The target was a bacterial HicB-like antitoxin of toxin-antitoxin system domain-containing protein, and the binder was an antibody Fv made of a VH and a VL chain.

Target sequence: MNIPILYEKIIEKDFPEGYYYAHIPTLNLTTHGLGIEGAKSAAGDLIRLWLDEKTANNEPVNLNEEYLFSTIKM

Starting Fv: VH: QVQLQESGPGLVKPSETLSLTCTVSGGSVSGSYWSWIRQPPGKGLEWIGYIEHNGLKFYNPSLKSRVTISVDTAKNQFSLNLNSVTAADTAVYYCARVVILTAKDGQQAAILTVWGQGTPVTVSS VL: DIVMTQSPLSLPVTPGEPASMSCRSSQSLLFSDGRQVLDWYLQKPGQSPQLLIYLASNRFSGVSDRFSGSGSGTNFTLKISRVEAEDVGVYYCMQGLEIPYTFGPGTKVDIK

Co-folded model of the target and the binder:
């Protein structure tokens, strides 16, 4: 099961260096962590919490949505 | 599946340092957020602080000058040190796993998902 | 600090009947993504707290569908549709929005 994560470096003033947002577009959730590895780990924790809740409430979980990423040259 | 177990001495003398460890099993201490919470006898819950492994640390301002939370990745543990204890520090101490939500503006929200069993600590001469 | 209050502080219940309790915060718990950062915990006698409801209305894994949470802003409610003997304990609300994170004083649920 593959869940897309979009990473974004945190550049806010006074925030410690090396932190990234981890955006989870299929679930509309975001977290953060130290480095890509930390952000990915925090995302895993959040995804687990969220999916376990959906299962516990007998709610459908649709993770088969296609997500495509591209760039456009301006 | 993640399980947490607190350990440490149950009796601490006033003015000394309270040292507790939380052993993580069924998962890794690395890359997650971890918290300590305490509950004085017959009273409510007080959040102490949380830490991300080798990263951000946040402490309750009421305890900040006396508290240190740390991680030992080799032992898969995280720890609490509380200096200069008094009778007011007598409580059951809990460790917990934290899940963080972040908003686009950098605002954070914390959820304490898995708790340890708790360890009672008495501060007495 | 965000002050959390709960009512009632003591809630005697009869098995099989519904129960309801309230939590109020001194400031809005609205997160900037539209979610409410209010969690509910149950501490059964002699046990550690366990998560019941997170972000106001989401049941944690393994929590009976007899429990439901609702509310927004500063005003939140936990409901038990049919009380069972195993529901006895102290129910705490907690705000996870602003450091220091703070708990309410608890609602003690006991069988009449």
């Amino acid at each position: 099961m593959n869940i897309p994560i979009l990473y974004e470096k945190i550049i806010e003033k006074d925030f410690p260096e090396g932190y990234y947002y981890a955006h989870i577009p299929t679930l509309n959730l975001t977290t953060h962590g130290l480095g890509i590895e930390g952000a990915k780990s925090a995302a895993g924790d959040l995804i687990r919490l969220w999916l376990d809740e959906k299962t516990a409430n007998n709610e459908p979980v649709n993770l088969n949505e296609e997500y495509l990423f591209s760039t456009i040259k301006m | 599946q993640v399980q947490l177990q607190e350990s440490g001495p149950g009796l601490v003398k006033p003015s000394e340092t309270l040292s507790l460890t939380c052993t993580v099993s069924g998962g890794s201490v690395s890359g997650s957020y971890w918290s300590w919470i305490r509950q004085p006898p017959g009273k409510g819950l007080e959040w102490i602080g949380y830490i991300e492994h080798n990263g951000l640390k946040f402490y309750n301002p009421s305890l900040k000058s006396r508290v240190t939370i740390s991680v030992d990745t080799a032992k898969n543990q995280f720890s609490l040190n509380l200096n200069s204890v008094t009778a007011a520090d007598t409580a059951v101490y809990y460790c917990a796993r934290v899940v963080i939500l972040t908003a686009k503006d950098g605002q954070q929200a914390a959820i304490l998902t898995v708790w340890g069993q708790g360890t009672p600590v008495t501060v007495s001469s | 600090d965000i002050v959390m209050t709960q009512s009632p502080l003591s809630l005697p219940v009869t098995p099989g009947e519904p129960a309801s309790m309230s939590c109020r915060s001194s400031q809005s718990l609205l997160f900037s993504d539209g979610r409410q950062v209010l969690d509910w915990y149950l501490q059964k006698p002699g046990q550690s707290p366990q998560l019941l409801i997170y972000l106001a209305s989401n049941r944690f894994s393994g929590v009976s569908d007899r429990f439901s949470g609702s509310g927004s802003g500063t005003n939140f409610t936990l409901k038990i549709s049919r009380v069972e003997a195993e529901d006895v304990g102290v129910y705490y609300c907690m705000q996870g929005l602003e450091i220091p994170y703070t708990f309410g004083p608890g609602t003690k649920v006991d069988i009449k």

Residues were numbered sequentially along each chain as shown, not by an antibody scheme. Every structure and every outcome below was computed, not measured, so all statements about binding are predictions.

Trial 1 made the change T102Y in VH. T102 sat in CDR-H3, where it packed against target Y21, T30 and T31, shared a backbone-to-backbone hydrogen bond with T30, and hydrogen-bonded to H32. The change was predicted to be deleterious, by a plain margin, and the starting design stayed the best so far. Y102 could not be placed with confidence. A likely reason is size: a bulky aromatic ring had to fit where a small side chain had been.

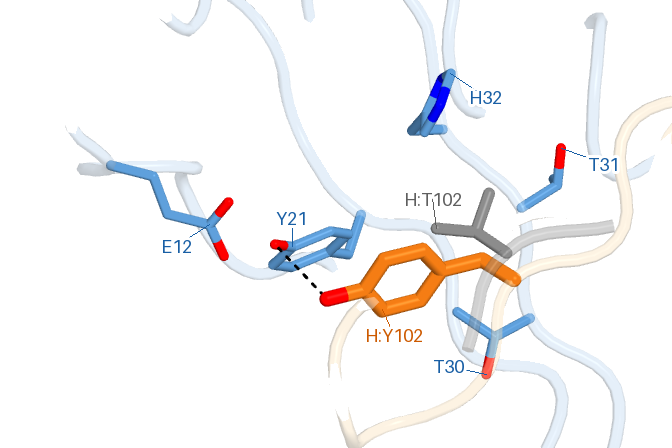
Close-up of VH T102Y with target residues E12, Y21, T30, T31 and H32; the old side chain is gray, the new one orange and the target's residues blue. Only one of the repeated predictions is pictured each time, with dashes for its possible hydrogen bonds; a bond that most other predictions lack is treated as absent in the text.

Trial 2 tested VH L101E, also in CDR-H3. L101 packed against target L46, a nonpolar helix residue. The glutamate version underperformed the best design so far in silico, plainly, and was dropped. The model gave no reliable position for E101. A charged group is probably a poor substitute for a greasy one beside a leucine.

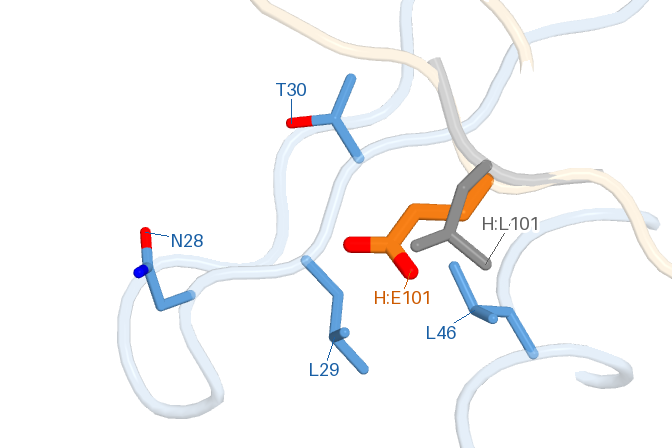
Close-up of VH L101E with target residues N28, L29, T30 and L46.

Trial 3 introduced VH H53Q in CDR-H2. H53 made only marginal contact with target L34. The change was predicted to be beneficial, by a plain margin, and H53Q was carried forward. The side chain of Q53 hydrogen-bonded to the backbone of L34 and G38 and packed against G38, while VH E52 lost its hydrogen bond to Y19. The polar amide of glutamine probably suited this exposed stretch of target backbone.

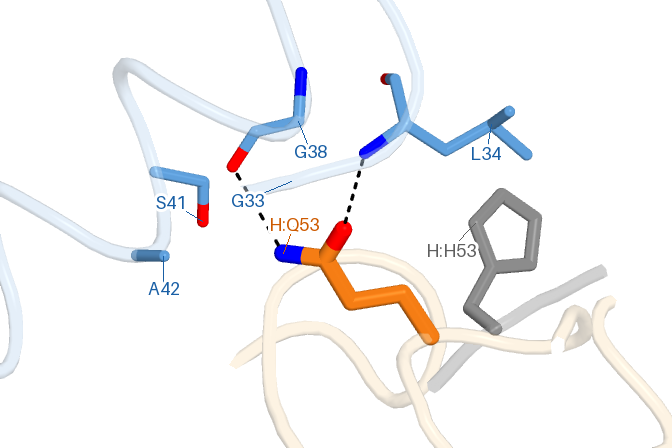
Close-up of VH H53Q with target residues G33, L34, G38, S41 and A42.

Trial 4 tried VH K104R in CDR-H3. K104 came only loosely near target E12 and Y21. The change was predicted to be neutral, and the best design so far was kept. R104 stayed just as loosely placed near the same two residues. Both side chains are long and positively charged, so little was likely to differ.

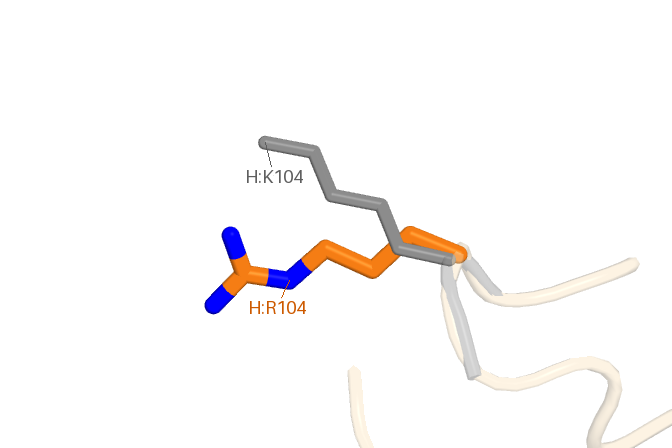
Close-up of VH K104R, with no target residue close enough to be drawn.

Trial 5 placed a glutamate in CDR-H1 with VH G31E. The backbone of G31 had hydrogen-bonded to target S41. The variant scored level with the best design so far, which was retained. E31 packed against S41, and the backbone hydrogen bond was no longer seen. One contact with the same serine had apparently replaced another.

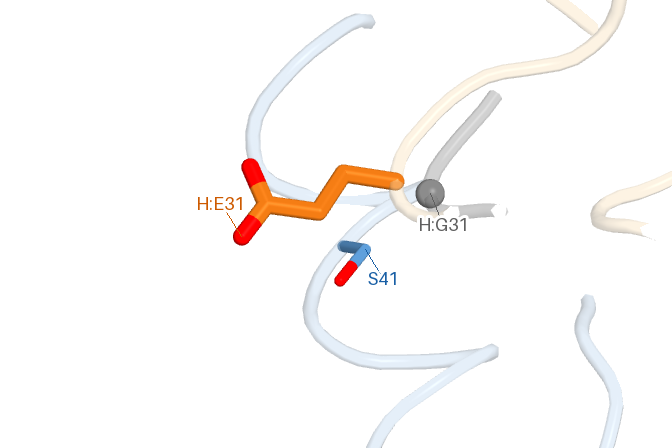
Close-up of VH G31E with target residue S41.

Trial 6 shortened a CDR-H2 side chain with VH E52S. In the best design so far, E52 hydrogen-bonded to target H32 and packed against it. The change was expected to hurt binding badly, and it was rejected. No trustworthy placement emerged for S52. Serine is smaller and uncharged, so it probably could not replace what glutamate offered the histidine.

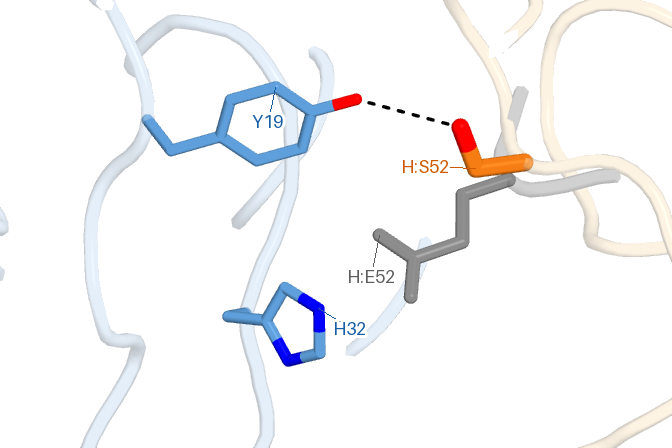
Close-up of VH E52S with target residues Y19 and H32.

Trial 7 returned to the CDR-H3 threonine with VH T102E. T102 still packed against target Y21, T30 and T31, paired backbone-to-backbone with T30, and hydrogen-bonded to H32. The glutamate variant scored far below the best design so far and was not kept. Yet E102 showed the same set of contacts, so they do not explain the drop. The added size and negative charge may have carried a cost that the contacts do not show.

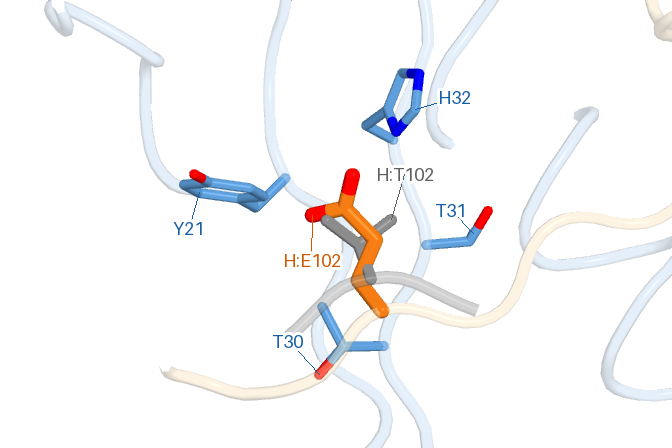
Close-up of VH T102E with target residues Y21, T30, T31 and H32.

Trial 8 moved to CDR-L2 with VL F60A. F60 packed against target L49 on the helix. The alanine variant outperformed the best design so far in silico, by a plain margin, and F60A joined H53Q in the design. A60 itself made only slight contact with E53. Elsewhere, VH R97 gained a salt bridge with D45, VH E52 regained its hydrogen bond to Y19, and VH N54 packed against L34, while the backbone hydrogen bond from VH L56 to Y19 was lost. Removing the large ring may have eased crowding, but the contacts at this position do not show why the design improved.

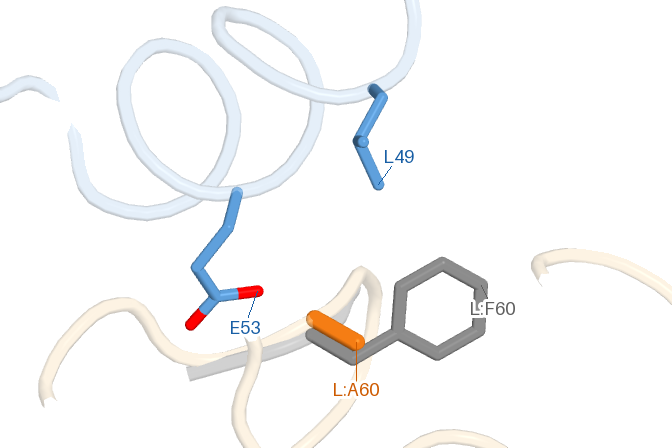
Close-up of VL F60A with target residues L49 and E53.

Trial 9 made the change N58S in VL, also in CDR-L2. N58 packed against target W50. The change was predicted to be strongly deleterious, and N58 stayed. S58 packed against E53 instead. VL Y54 also left W50 for E53, VH I111 no longer packed against L49, and the backbone hydrogen bond from VL G62 to E53 disappeared. New contacts from VL R59 to N57 and from VL S61 to D52 did not make up for this. Serine was perhaps too small to hold the tryptophan contact.

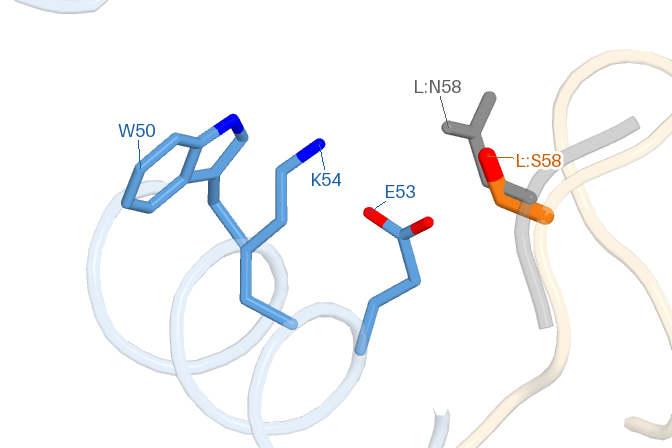
Close-up of VL N58S with target residues W50, E53 and K54.

Trial 10 tested VH N54L in CDR-H2. N54 hydrogen-bonded to target Y19 through both backbone and side chain, and packed against Y19 and L34. The outcome was neutral: the variant was predicted to perform about as well as the best design so far, which stayed in place. L54 only grazed L34, and VH E52 lost its hydrogen bond to Y19, but the backbone of VH L56 formed one with that tyrosine. That replacement may have offset part of the loss.

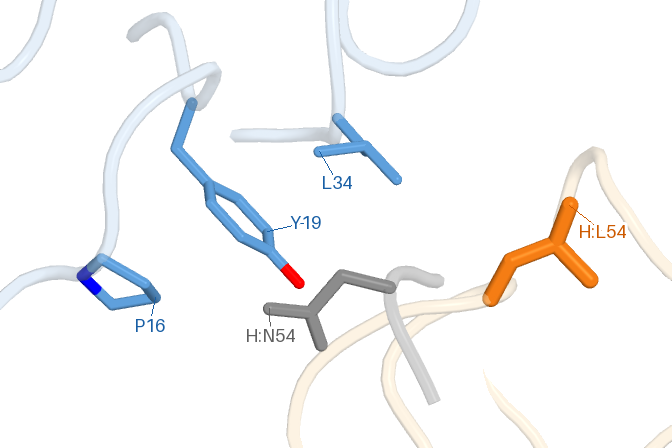
Close-up of VH N54L with target residues P16, Y19 and L34.

Trial 11 changed the CDR-H3 leucine again, this time as VH L101S. L101 packed against target L46. The serine variant was predicted to be far worse than the best design so far, and was discarded. S101 kept only faint contact with T30 and L46. In VL, R35 lost its packing against L29, R59 lost a salt bridge with E59, and N58 shifted from W50 to E53. A small polar side chain probably gave L46 too little nonpolar surface.

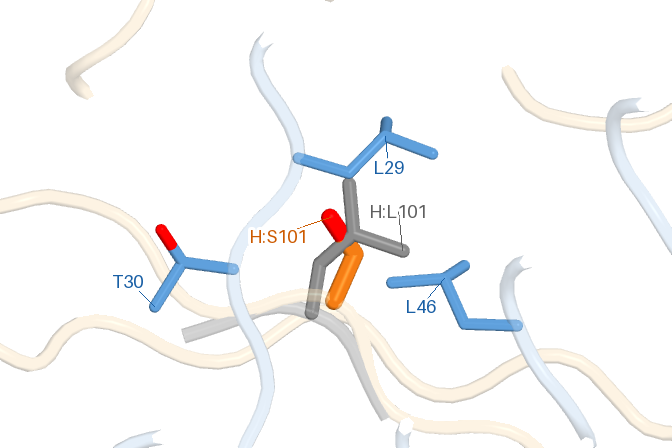
Close-up of VH L101S with target residues L29, T30 and L46.

Trial 12 enlarged a CDR-H2 side chain with VH L56F. L56 packed against target P16. The change made no clear difference in silico, and the best design so far was left unaltered. F56 settled into no lasting contact with the target. The contact with P16 therefore appeared to contribute little to the prediction.

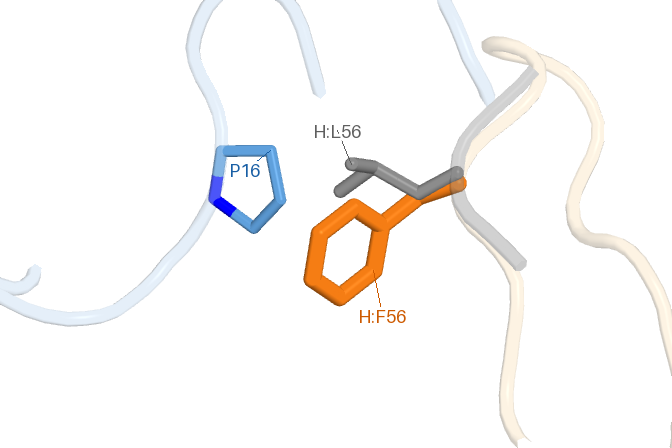
Close-up of VH L56F with target residue P16.

Trial 13 put a proline into CDR-H3 with VH V99P. V99 packed against target D45, L46 and L49. The variant underperformed by a wide margin in silico, and V99 was retained. P99 still met D45 and L46 but not L49. VH L101 gained contact with L29 and VL S61 with D52, while VL R35 lost its packing against L29 and VL R59 its salt bridge with E59. Losing nonpolar contact with L49 may be part of the reason.

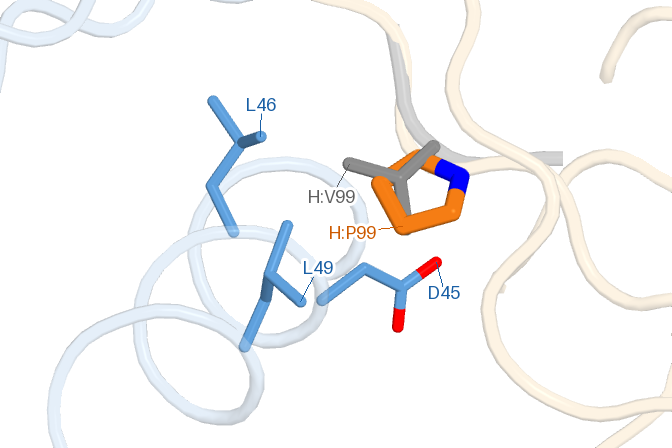
Close-up of VH V99P with target residues D45, L46 and L49.

Trial 14 revisited CDR-L2 with VL N58W. N58 packed against target W50. The change was expected to hurt binding severely, and the best design so far was kept. W58 brushed only lightly against W50 and E53. VL Y54 lost its packing against W50 and VL G62 its backbone hydrogen bond to E53, though VL S61 gained contact with D52. The large indole was probably too bulky here, just as serine may have been too small.

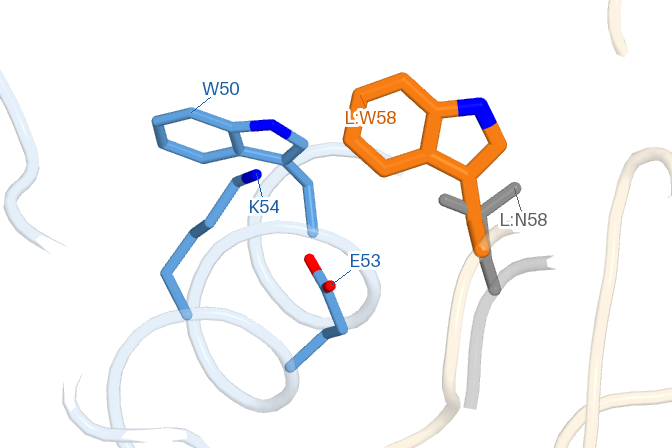
Close-up of VL N58W with target residues W50, E53 and K54.

Trial 15 trimmed a neighboring CDR-L2 residue with VL L55V. L55 lay only at the edge of target W50. The result was predicted to be neutral, so L55 remained. V55 packed against W50, as did VL R35, but VL N58 lost its own packing there. The gains and the loss on the same tryptophan may have roughly balanced.

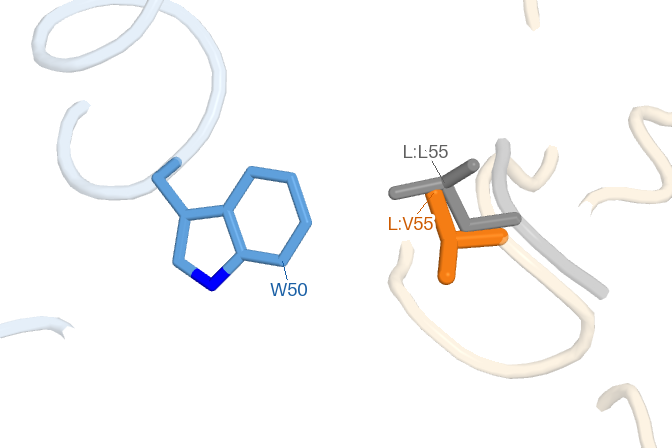
Close-up of VL L55V with target residue W50.

Trial 16 removed a hydroxyl from CDR-H1 with VH Y33F. Y33 hydrogen-bonded to both the side chain and the backbone of target H32. The change was predicted to be beneficial, by a plain margin, and Y33F was carried forward with H53Q and F60A. F33 packed against H32 instead. VH E52 also packed there, and VH L56 gained packing against F15 and a backbone hydrogen bond to Y19. In exchange, E52 lost its hydrogen bond to Y19, VH N54 its contact with L34, and VL R35 its contact with L29. Aromatic packing against the histidine may have outweighed the lost hydrogen bonds.

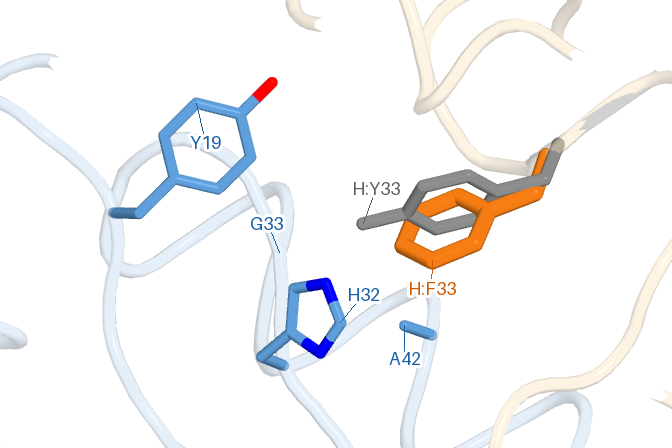
Close-up of VH Y33F with target residues Y19, H32, G33 and A42.

Trial 17 repeated VH L101E, now in the improved design. L101 packed against target L29 and L46. The variant again scored plainly below the best design so far and was rejected. E101 kept its contact with L46 but lost L29, and VH R97 no longer packed against D45. The charge probably remained ill-suited to these two leucines.

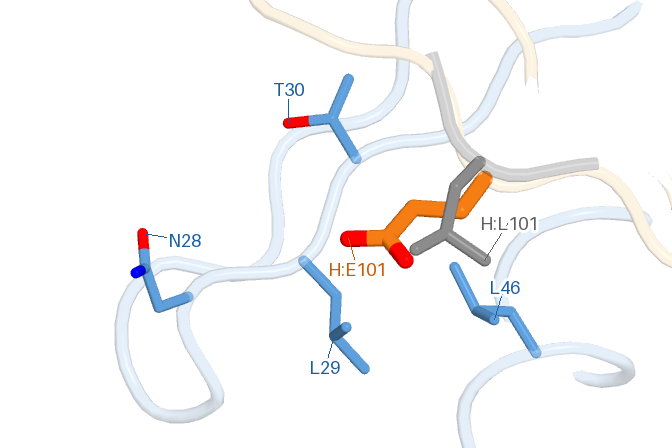
Close-up of VH L101E with target residues N28, L29, T30 and L46.

Trial 18 made the change S32N in VH, in CDR-H1. S32 hydrogen-bonded to target D45. The change was predicted to be deleterious, plainly so, and S32 stayed. N32 only skimmed S41 and D45, and VH I100 lost its packing against H32. Asparagine is also polar but larger, and it may not have fitted well enough to keep the hydrogen bond.

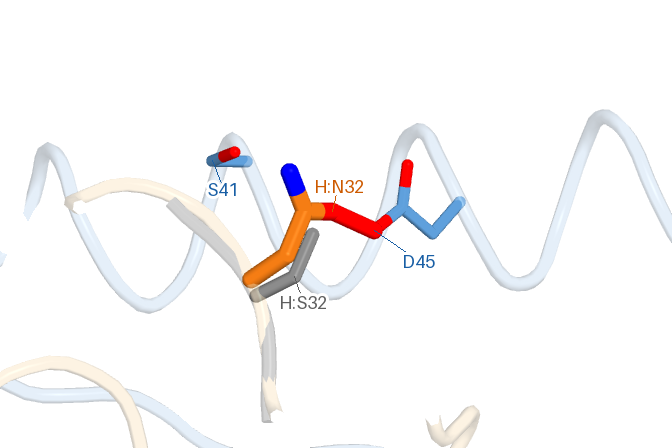
Close-up of VH S32N with target residues S41 and D45.

The overall best design was therefore the one carrying VH H53Q, VL F60A and VH Y33F. It was predicted to be far better than the start, although its modelled interface was only moderately confident.

Final Fv: VH: QVQLQESGPGLVKPSETLSLTCTVSGGSVSGSFWSWIRQPPGKGLEWIGYIEQNGLKFYNPSLKSRVTISVDTAKNQFSLNLNSVTAADTAVYYCARVVILTAKDGQQAAILTVWGQGTPVTVSS VL: DIVMTQSPLSLPVTPGEPASMSCRSSQSLLFSDGRQVLDWYLQKPGQSPQLLIYLASNRASGVSDRFSGSGSGTNFTLKISRVEAEDVGVYYCMQGLEIPYTFGPGTKVDIK

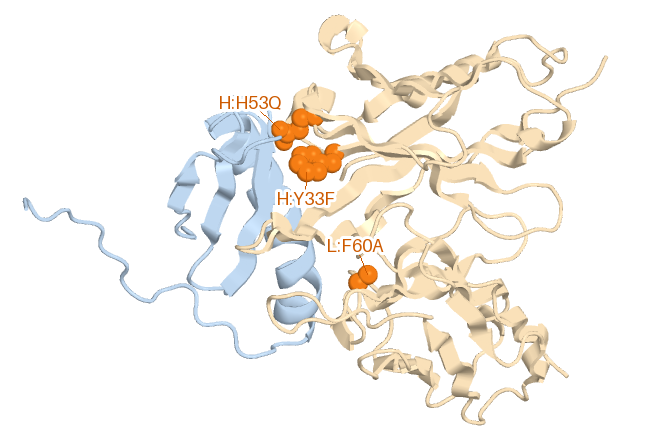
The whole final complex, with the target pale blue, the binder pale orange and the side chains that differ from the start shown as orange spheres.

For this target, the predictions favor a CDR-H3 that sets nonpolar side chains against the helix residues L46 and L49. VH position 101 wants a greasy residue such as leucine, since both glutamate and serine lost ground, and valine was preferred to proline at 99. Position 102, beside Y21, T30, T31 and H32, favors a small threonine over tyrosine or glutamate. Around H32, the predictions favor phenylalanine at VH 33 and glutamate at VH 52. Glutamine at VH 53 suits the backbone of L34 and G38, and serine at VH 32 suits D45. In VL, asparagine at 58 was preferred to both a smaller and a much larger residue, and alanine at 60 to phenylalanine, for reasons the contacts leave open. The changes tried at VH 31, 54, 56 and 104 and at VL 55 made little predicted difference, so those positions look more tolerant. What to avoid, on this evidence, is charge or lost nonpolar surface at VH 101, bulk at VH 102, and trusting a contact list alone: T102E kept its contacts and still fell far behind.